User: How does this antibody Fv sit on its target, a DUF2141 domain-containing protein from Ignavibacteria?

Target: MQKFIFVISSIVTLFQFNSLASDGEKNFFTVVEVVTPSKEVYDDGIYRTMFSSFYVVDEAGNKIISSGEVFDYAAKIKLSEGKYKIFFRNLNDQLVQKVIIVERGNYLRIKLD

Starting design: VH: EVQLVESGGGLVQPKGSLKLSCAASGFTFSRYSMNWVRQAPGKGLEWVARILSKSNGYVTYYADSVKDRFTISRDDSQSMLYLQMNNLKTEDTAMYYCVRGAPDYWGQGTSVTVSS VL: DIQMTQSPASLSASVGETVTITCRASGNIFEALAWFQQKQGKSPQLLVYNAKNLDDGVPSRFSGSGSGTQYSLKINSLQPEDFGSYYCQHNYNVSYTFGGGTKLEIK

Modelled complex:
């Protein structure tokens, strides 16, 4: 009996908006593709790409997103305009970080290695 | 107030070249990605190209229809956006809009006609 | 790439009617969708961002709704100034893709 594994983008976005936007400023979110280090894994008759998990910390130091394990495609998350840190494990299994700057309303692809 | 003013449109022959400009004011230009969007006469809107902000490395993206023929660039010190259009085709005939970010602000457009 | 299918392509309506324009994405765009109005001879103007949020100065008779792959723009109590073309647009991927547009004409 063959199992059929459906490939989907695996990250459900946790939305956090800063409510400090003034009148006339738009509370856009930006879709951010977070490309963490990856490896191929064998699962039930097929190879899958597994991306390292990550978490995102806002400027105030709050963890706002945790990805969990990410398969097949890199995660896409929603972030409002601002400055963030992405914490992830590199290929040597060390916890490292990258500072990112998110601009309002623009798709952004961040490659982490 | 945010203002975007395009210029440089005109009549050009096929295989010719043209450079569009967009002067931006009323916002911190360097913090925003910028786009070109076009509209052929009587047709819908078509995204053409994007250039990211300085903080995101000025990465550029192009629609397949213009890739390798058009080049988007910016000069943050002068708050200027550019579109260099080479090897023009009749299907490039359109109104070209300078568009901020999201896209949330649009210029008035500059008309490009590619005709023999 | 995610394709946008906008319907109807054209629509005739009378002042005071309620109309709905729809946009379907070929995949989930997670509410990364905007609606634009373009009056003849003018550049487009933002109406709705993030699927549901009205831009500043947009009358409350406009509303956006939807999630996943299905999105709608509703105009209650149509006014003479509402006639023109409407476009949806996603910003979920690198390329911004517009719907094909809906021309709203007075009956």
């Amino acid at each position: 009996m063959q199992k059929f594994i459906f490939v989907i983008s695996s990250i459900v976005t946790l939305f956090q908006f800063n409510s400090l936007a003034s009148d006339g400023e738009k509370n856009f979110f930006t879709v951010v593709e977070v490309v963490t280090p990856s490896k191929e894994v064998y699962d039930d008759g097929i190879y899958r790409t597994m991306f390292s998990s990550f978490y995102v910390v806002d400027e105030a130091g709050n963890k706002i997103i945790s990805s969990g394990e990410v398969f097949d495609y890199a995660a896409k998350i929603k972030l409002s305009e601002g400055k963030y840190k992405i914490f992830f494990r590199n290929l040597n299994d060390q916890l490292v970080q990258k500072v990112i700057i998110v601009e309002r309303g623009n798709y952004l692809r961040i490659k982490l290695d | 107030e945010v203002q975007l003013v395009e210029s440089g449109g005109g009549l050009v022959q096929p295989k010719g070249s043209l450079k569009l400009s967009c002067a931006a004011s009323g916002f911190t230009f360097s913090r925003y990605s910028m786009n070109w969007v076009r509209q052929a006469p009587g047709k819908g809107l078509e995204w053409v190209a994007r250039i990211l902000s300085k903080s995101n490395g000025y990465v550029t993206y192009y629609a397949d229809s213009v890739k390798d023929r058009f080049t988007i660039s910016r000069d943050d010190s002068q708050s200027m956006l550019y579109l260099q259009m080479n090897n023009l085709k009749t299907e490039d005939t359109a109104m070209y809009y300078c568009v901020r970010g999201a896209p949330d602000y649009w210029g008035q457009g500059t008309s490009v006609t590619v005709s023999s | 790439d995610i394709q946008m299918t906008q319907s109807p392509a054209s629509l005739s309506a009378s002042v005071g009617e309620t109309v709905t324009i729809t946009c379907r994405a070929s995949g989930n765009i997670f509410e990364a969708l905007a609606w634009f109005q373009q009056k003849q001879g003018k550049s487009p103007q933002l109406l709705v961002y993030n699927a549901k949020n009205l831009d500043d100065g947009v009358p409350s008779r406009f509303s956006g709704s939807g999630s996943g792959t299905q999105y709608s723009l509703k105009i209650n109590s149509l006014q003479p100034e509402d006639f023109g073309s409407y476009y949806c647009q996603h910003n979920y991927n690198v390329s911004y893709t517009f719907g094909g547009g809906t021309k709203l004409e007075i009956k």

Expert: Numbering runs sequentially along each chain. Binder residues are marked HC (heavy chain) or LC (light chain); unmarked residues are the target's. All structures and outcomes here are computed, with no experiment behind them.

HC CDR1 and CDR2 meet the stretch from Ile101 to Leu108, while HC CDR3 touches Phe28. The light chain covers the Lys26 to Phe29 loop and reaches Val31, Lys76, Lys78 and Gly105 to Tyr107. LC Asp55 and LC Glu31 form salt bridges with Lys26 and Lys78, respectively.

User: Is HC Y105W with LC Y92F a predicted upgrade over this working design?

Expert: No, it's a sideways move, and neither replacement is kept. HC position 105 has no lasting target contact either way. LC Phe92 retains the tyrosine's contacts with Val31 and Lys76, adding Leu14 and a backbone hydrogen bond to Lys76. Losses elsewhere, including hydrogen bonds to Lys76 and Asn106, may cancel those gains.

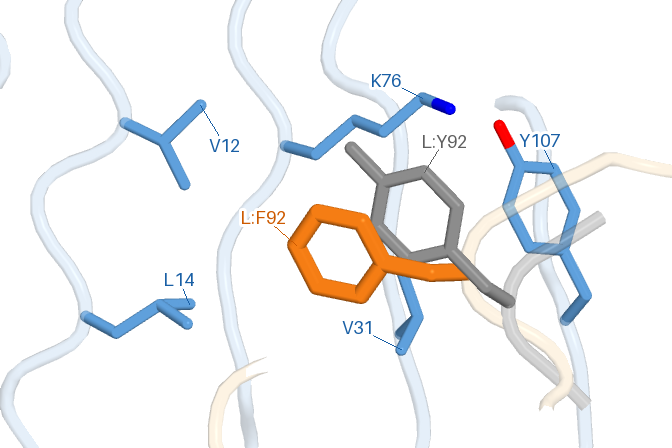
LC Y92F near target Leu14, Val31 and Lys76, with the old side chain gray, the new one orange and target residues blue. The close-ups each come from a single predicted structure, whose polar contacts are dashed; a bond that most other predictions lack is treated as absent in the text.

User: Is the HC D104P variant an upgrade or a downgrade?

Expert: A large predicted downgrade. HC Asp104, in CDR3, only grazes Arg104, but with proline the complex cannot be placed reliably. Removing a negative charge near a basic patch could matter, as could restricting the loop's backbone.

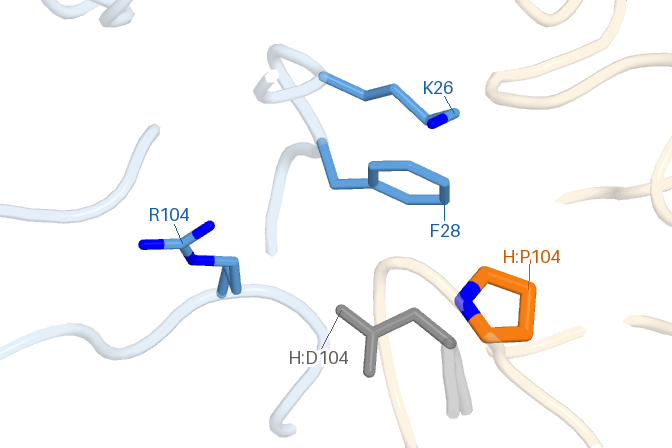
HC D104P near target Lys26, Phe28 and Arg104.

User: Will HC N56L let the binder engage the target more strongly?

Expert: No, less strongly, by prediction. HC Asn56, in CDR2, hydrogen-bonds to the Ile101 backbone and rests against Leu108. Leucine yields no dependable model, perhaps because this strand edge suits a compact polar side chain.

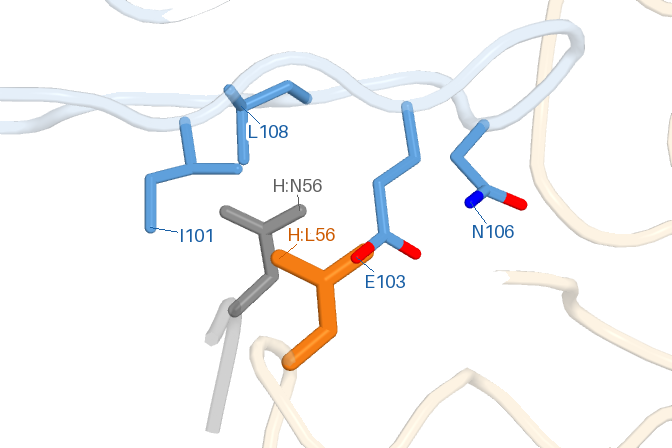
HC N56L near target Ile101 and Leu108.

User: How does HC S33R stack up against the working design?

Expert: Far behind it in predicted binding. HC Ser33, in CDR1, hydrogen-bonds to Asn106; with arginine, the binder's position becomes uncertain. A long, positive side chain probably crowds a spot that suits a small hydroxyl.

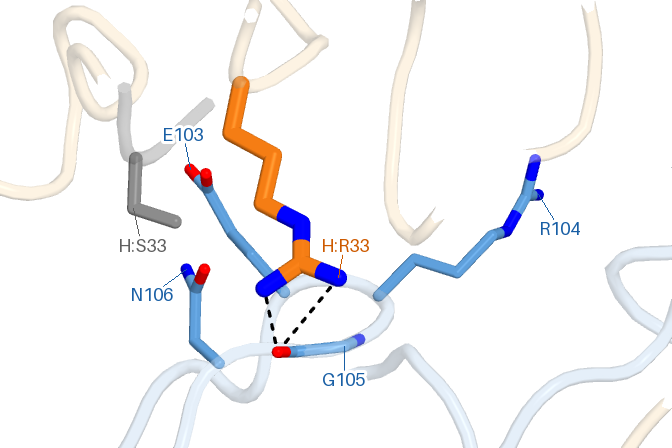
HC S33R near target Glu103, Arg104 and Asn106.

User: What's the predicted effect of HC Y32E with LC N50L?

Expert: Strongly negative, with no trustworthy arrangement emerging. HC Tyr32 only brushes Glu103, which a glutamate might repel. LC Asn50 hydrogen-bonds to the Asn27 backbone and lies against Phe28 and Phe29, and leucine's side chain cannot make that bond. Either replacement could be responsible.

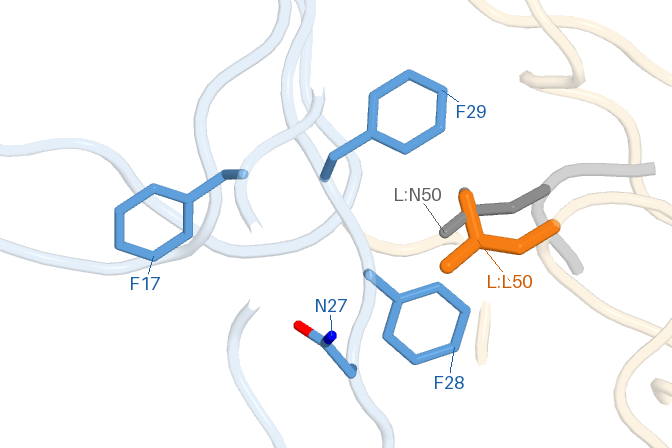
LC N50L near target Asn27, Phe28 and Phe29.

User: Would HC N56R with LC V94F be expected to raise or lower binding?

Expert: Lower it sharply, most likely. HC Asn56 normally meets Ile101 and Leu108, and LC Val94 sits against Tyr107. Both replacements add bulk and may not fit, but the model is too uncertain to show where the trouble lies.

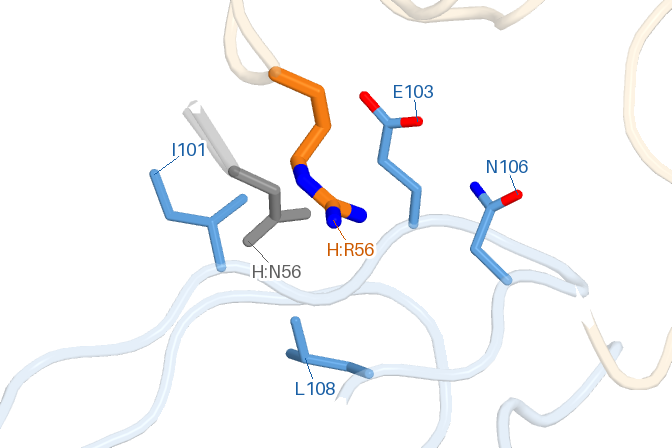
HC N56R near target Ile101 and Leu108.

User: Is HC L52Y an upgrade over the working design?

Expert: Yes, a large predicted upgrade, and it becomes the working design. HC Leu52, in CDR2, scarcely reaches Tyr107 and Leu108. Tyrosine settles against Leu108 and hydrogen-bonds to the backbone of Tyr107 and Arg109. A ring bearing a hydroxyl seems well suited to a strand offering both nonpolar surface and exposed backbone. HC Ala102 also gains contact with Gly105 and LC Val94 with Arg109, though HC Ser53 loses its bond to Glu103.

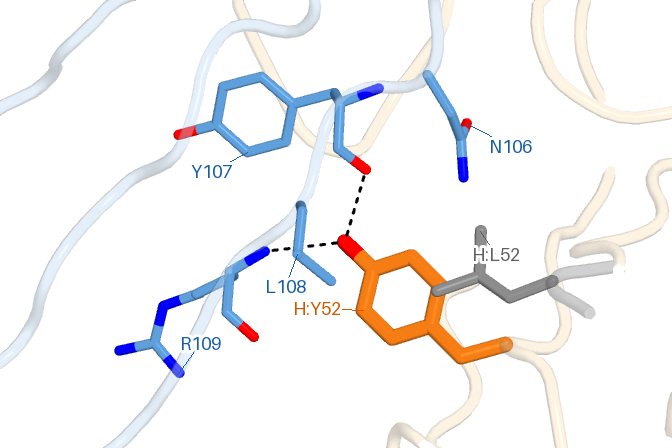
HC L52Y near target Tyr107, Leu108 and Arg109.

User: Is HC S55T with HC N56Y an upgrade or a downgrade?

Expert: A predicted downgrade. HC Thr55 loses the serine's contact with Ile101. HC Asn56 leans only on Leu108 in the working design, while tyrosine adds Ile110 and a bond to the Ile101 backbone. However, the bonds from HC Tyr52 to Arg109 and LC Tyr96 to Asn106 disappear, suggesting that the extra bulk disturbs neighboring contacts.

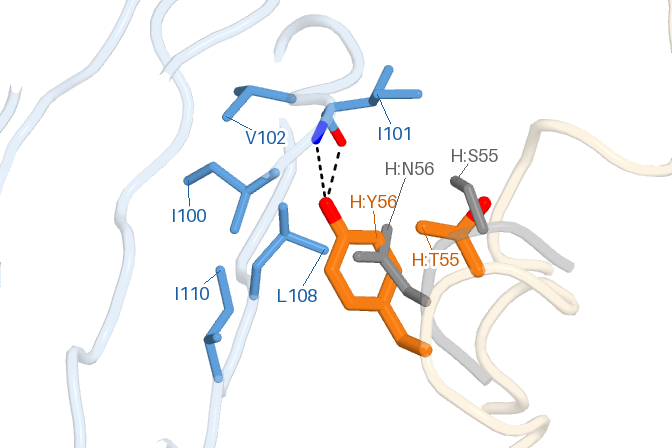
HC S55T and N56Y near target Ile101, Leu108 and Ile110.

User: Will HC Y52R with HC A102S let the binder engage more strongly?

Expert: No, the prediction is much weaker engagement, without a credible bound structure. Arginine removes the HC Tyr52 ring from the strand and brings positive charge near Arg109. Serine adds polarity where HC Ala102 touches Phe28 and Gly105. Both are plausible costs, and they can't be separated here.

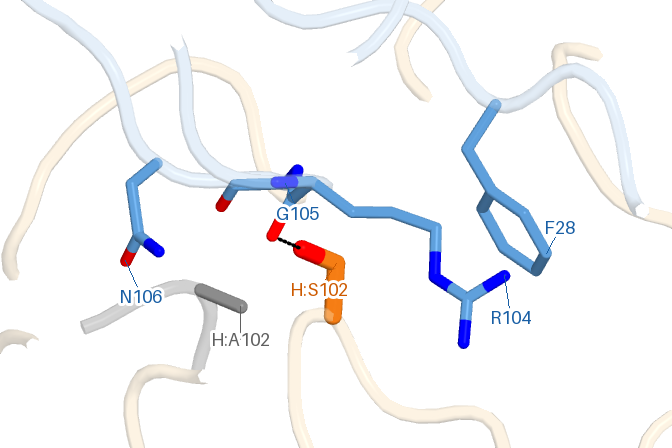
HC A102S near target Phe28 and Gly105.

User: How does HC R50Q with HC N56F stack up?

Expert: Behind the working design, as modelled. HC Arg50 hydrogen-bonds to the Tyr107 backbone, which the shorter glutamine hardly reaches. HC Phe56 extends beyond Leu108 to Ile100 and Ile110, but LC Asn50 loses Phe28 and LC Asn93 loses its bond to Lys76. The added hydrophobic contact apparently doesn't compensate.

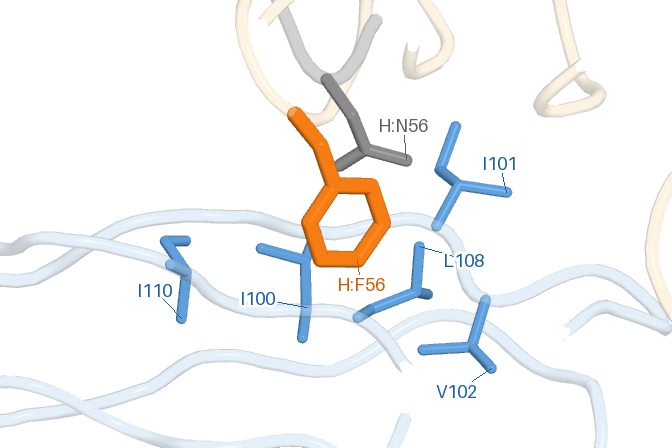
HC N56F near target Ile100, Leu108 and Ile110.

User: What's the effect of LC A32M with LC N93L?

Expert: Negative, computationally. LC Ala32 touches Phe29, and methionine reaches further to Thr30, Val31 and Lys78. LC Leu93 gives up the asparagine's bond to Lys76. The binder shifts, gaining a salt bridge from HC Arg31 to Glu81 but losing heavy-chain bonds to Glu103, Tyr107 and Arg109. Methionine may be wedging it out of place, though its role isn't isolated.

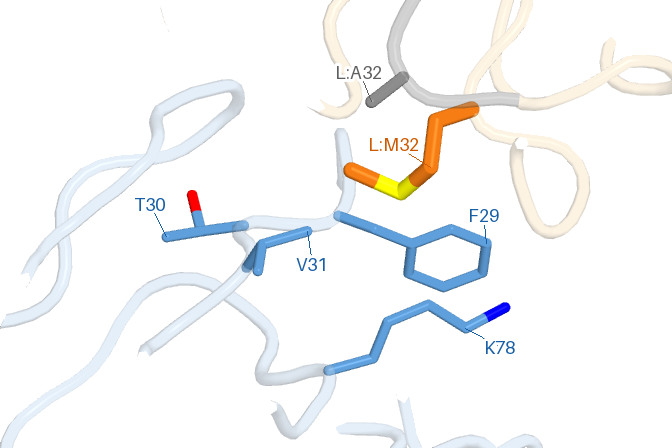
LC A32M near target Phe29, Thr30, Val31 and Lys78.

User: Would HC Y52W with LC L54H be expected to raise or lower binding?

Expert: Lower it considerably, most likely. Tryptophan lies along Tyr107, Leu108 and Arg109 without the backbone bonds HC Tyr52 makes, and LC Tyr96 loses its bond to Asn106. LC position 54 has no persistent target contact before or after. That points toward the missing hydroxyl or larger ring, although an indirect histidine effect remains possible.

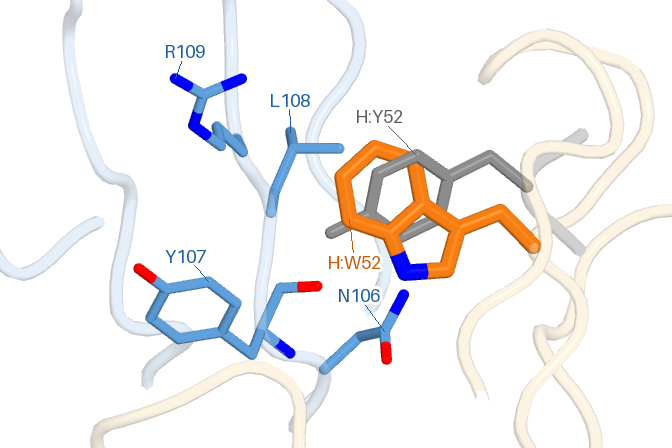
HC Y52W near target Tyr107, Leu108 and Arg109.

User: Is LC F30E with LC Y92D an upgrade?

Expert: No, it's a steep predicted downgrade, with no well-defined complex. LC Phe30 contacts Ile11, and LC Tyr92 covers Val31 and Lys76; their backbones bond to Lys78 and Lys76, respectively. Acids might seem natural partners for those lysines, but the patch probably needs nonpolar coverage more than additional charge.

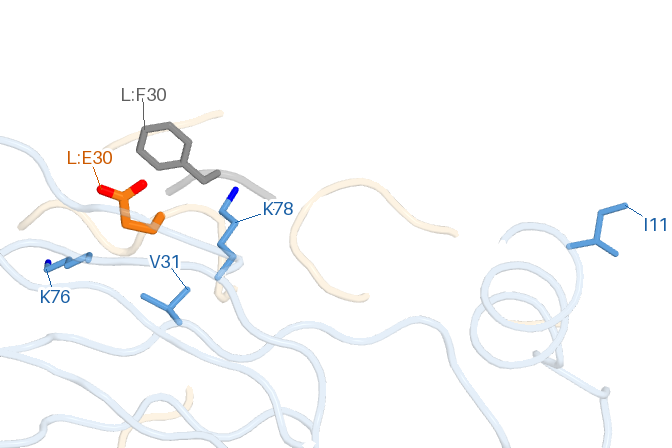
LC F30E near target Ile11, Lys76 and Lys78.

User: Is HC N56Y alone an upgrade or a downgrade?

Expert: A large predicted downgrade. Where asparagine touches Leu108, tyrosine also contacts Ile101, Glu103 and Ile110 and bonds to the Ile101 backbone. Yet bonds vanish from HC Tyr52 to Arg109, LC Asn50 to Phe29 and LC Asn93 to Lys76. A local gain seems to compromise the wider fit. The contacts don't explain why the version with HC S55T suffers less.

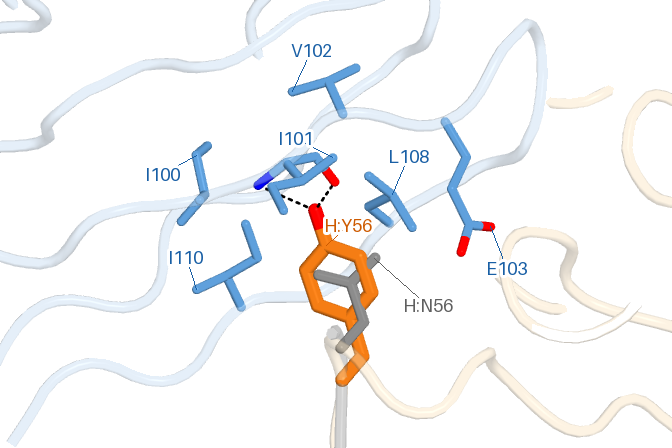
HC N56Y near target Ile101, Glu103, Leu108 and Ile110.

User: Will HC G101Q with HC A102P let the binder engage more strongly?

Expert: Yes, more strongly in the prediction, and both join the working design. HC Gly101 only skims Glu103 and Asn106, whereas glutamine hydrogen-bonds to the Gly105 backbone. HC Pro102 keeps the alanine's Phe28 contact, trades Gly105 for Arg104, and may stiffen CDR3. HC Ser53 regains its bond to Glu103. HC Tyr52 picks up Asn106 but releases Leu108 and Arg109, and HC Arg50 loses its Tyr107 bond, so those contacts appear dispensable here. The credit belongs to the pair.

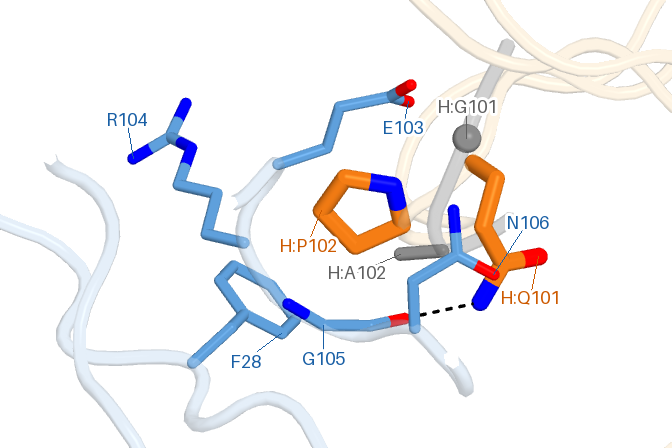
HC G101Q and A102P near target Phe28, Arg104 and Gly105.

User: How does LC V94E stack up against the working design?

Expert: Roughly level in predicted binding, so valine stays. Glutamate also rests against Tyr107, presumably through its methylene groups. Bonds from LC Asn91 to Asn106 and LC Tyr92 to Lys76 drop out, at little apparent cost.

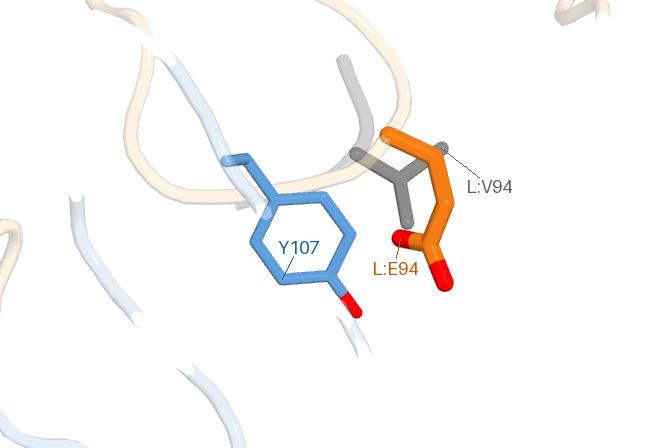
LC V94E beside target Tyr107.

User: Which design is best overall?

Expert: The one carrying HC L52Y, G101Q and A102P. It is predicted to bind far better than the start, with a confidently modelled interface.

Final design: VH: EVQLVESGGGLVQPKGSLKLSCAASGFTFSRYSMNWVRQAPGKGLEWVARIYSKSNGYVTYYADSVKDRFTISRDDSQSMLYLQMNNLKTEDTAMYYCVRQPPDYWGQGTSVTVSS VL: DIQMTQSPASLSASVGETVTITCRASGNIFEALAWFQQKQGKSPQLLVYNAKNLDDGVPSRFSGSGSGTQYSLKINSLQPEDFGSYYCQHNYNVSYTFGGGTKLEIK

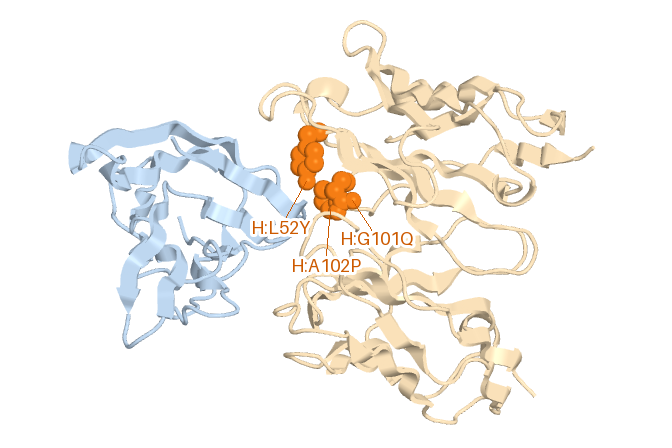
The whole final complex, with the target pale blue, the binder pale orange and side chains that differ from the start as orange spheres.

User: What does this target want from a binder?

Expert: The predictions favor hydrogen bonds along Ile101 to Tyr107, many to the target's backbone. Tyrosine at HC 52 is the clearest single gain, supported by small polar residues at HC 33, 53 and 56, the glutamine and proline pair at HC 101 and 102, and LC Asn91 and LC Tyr96.

Around Phe28 and Phe29, the favored design places HC Pro102, LC Ala32, LC Tyr49 and LC Asn50. Its acids meet lysines: HC Asp104 and LC Asp55 at Lys26, and LC Glu31 at Lys78. Aromatics appear preferable at LC 30 and 92, while LC 94 accepts valine or glutamate.

The predictions discourage arginine at HC 33, proline at HC 104, and hydrophobic or bulky replacements at HC 56. On evidence from pairs only, they also disfavor arginine or tryptophan at HC 52 and acids at LC 30 and 92. Larger side chains often touch more of this target, but seem to help only when the rest of the interface still fits.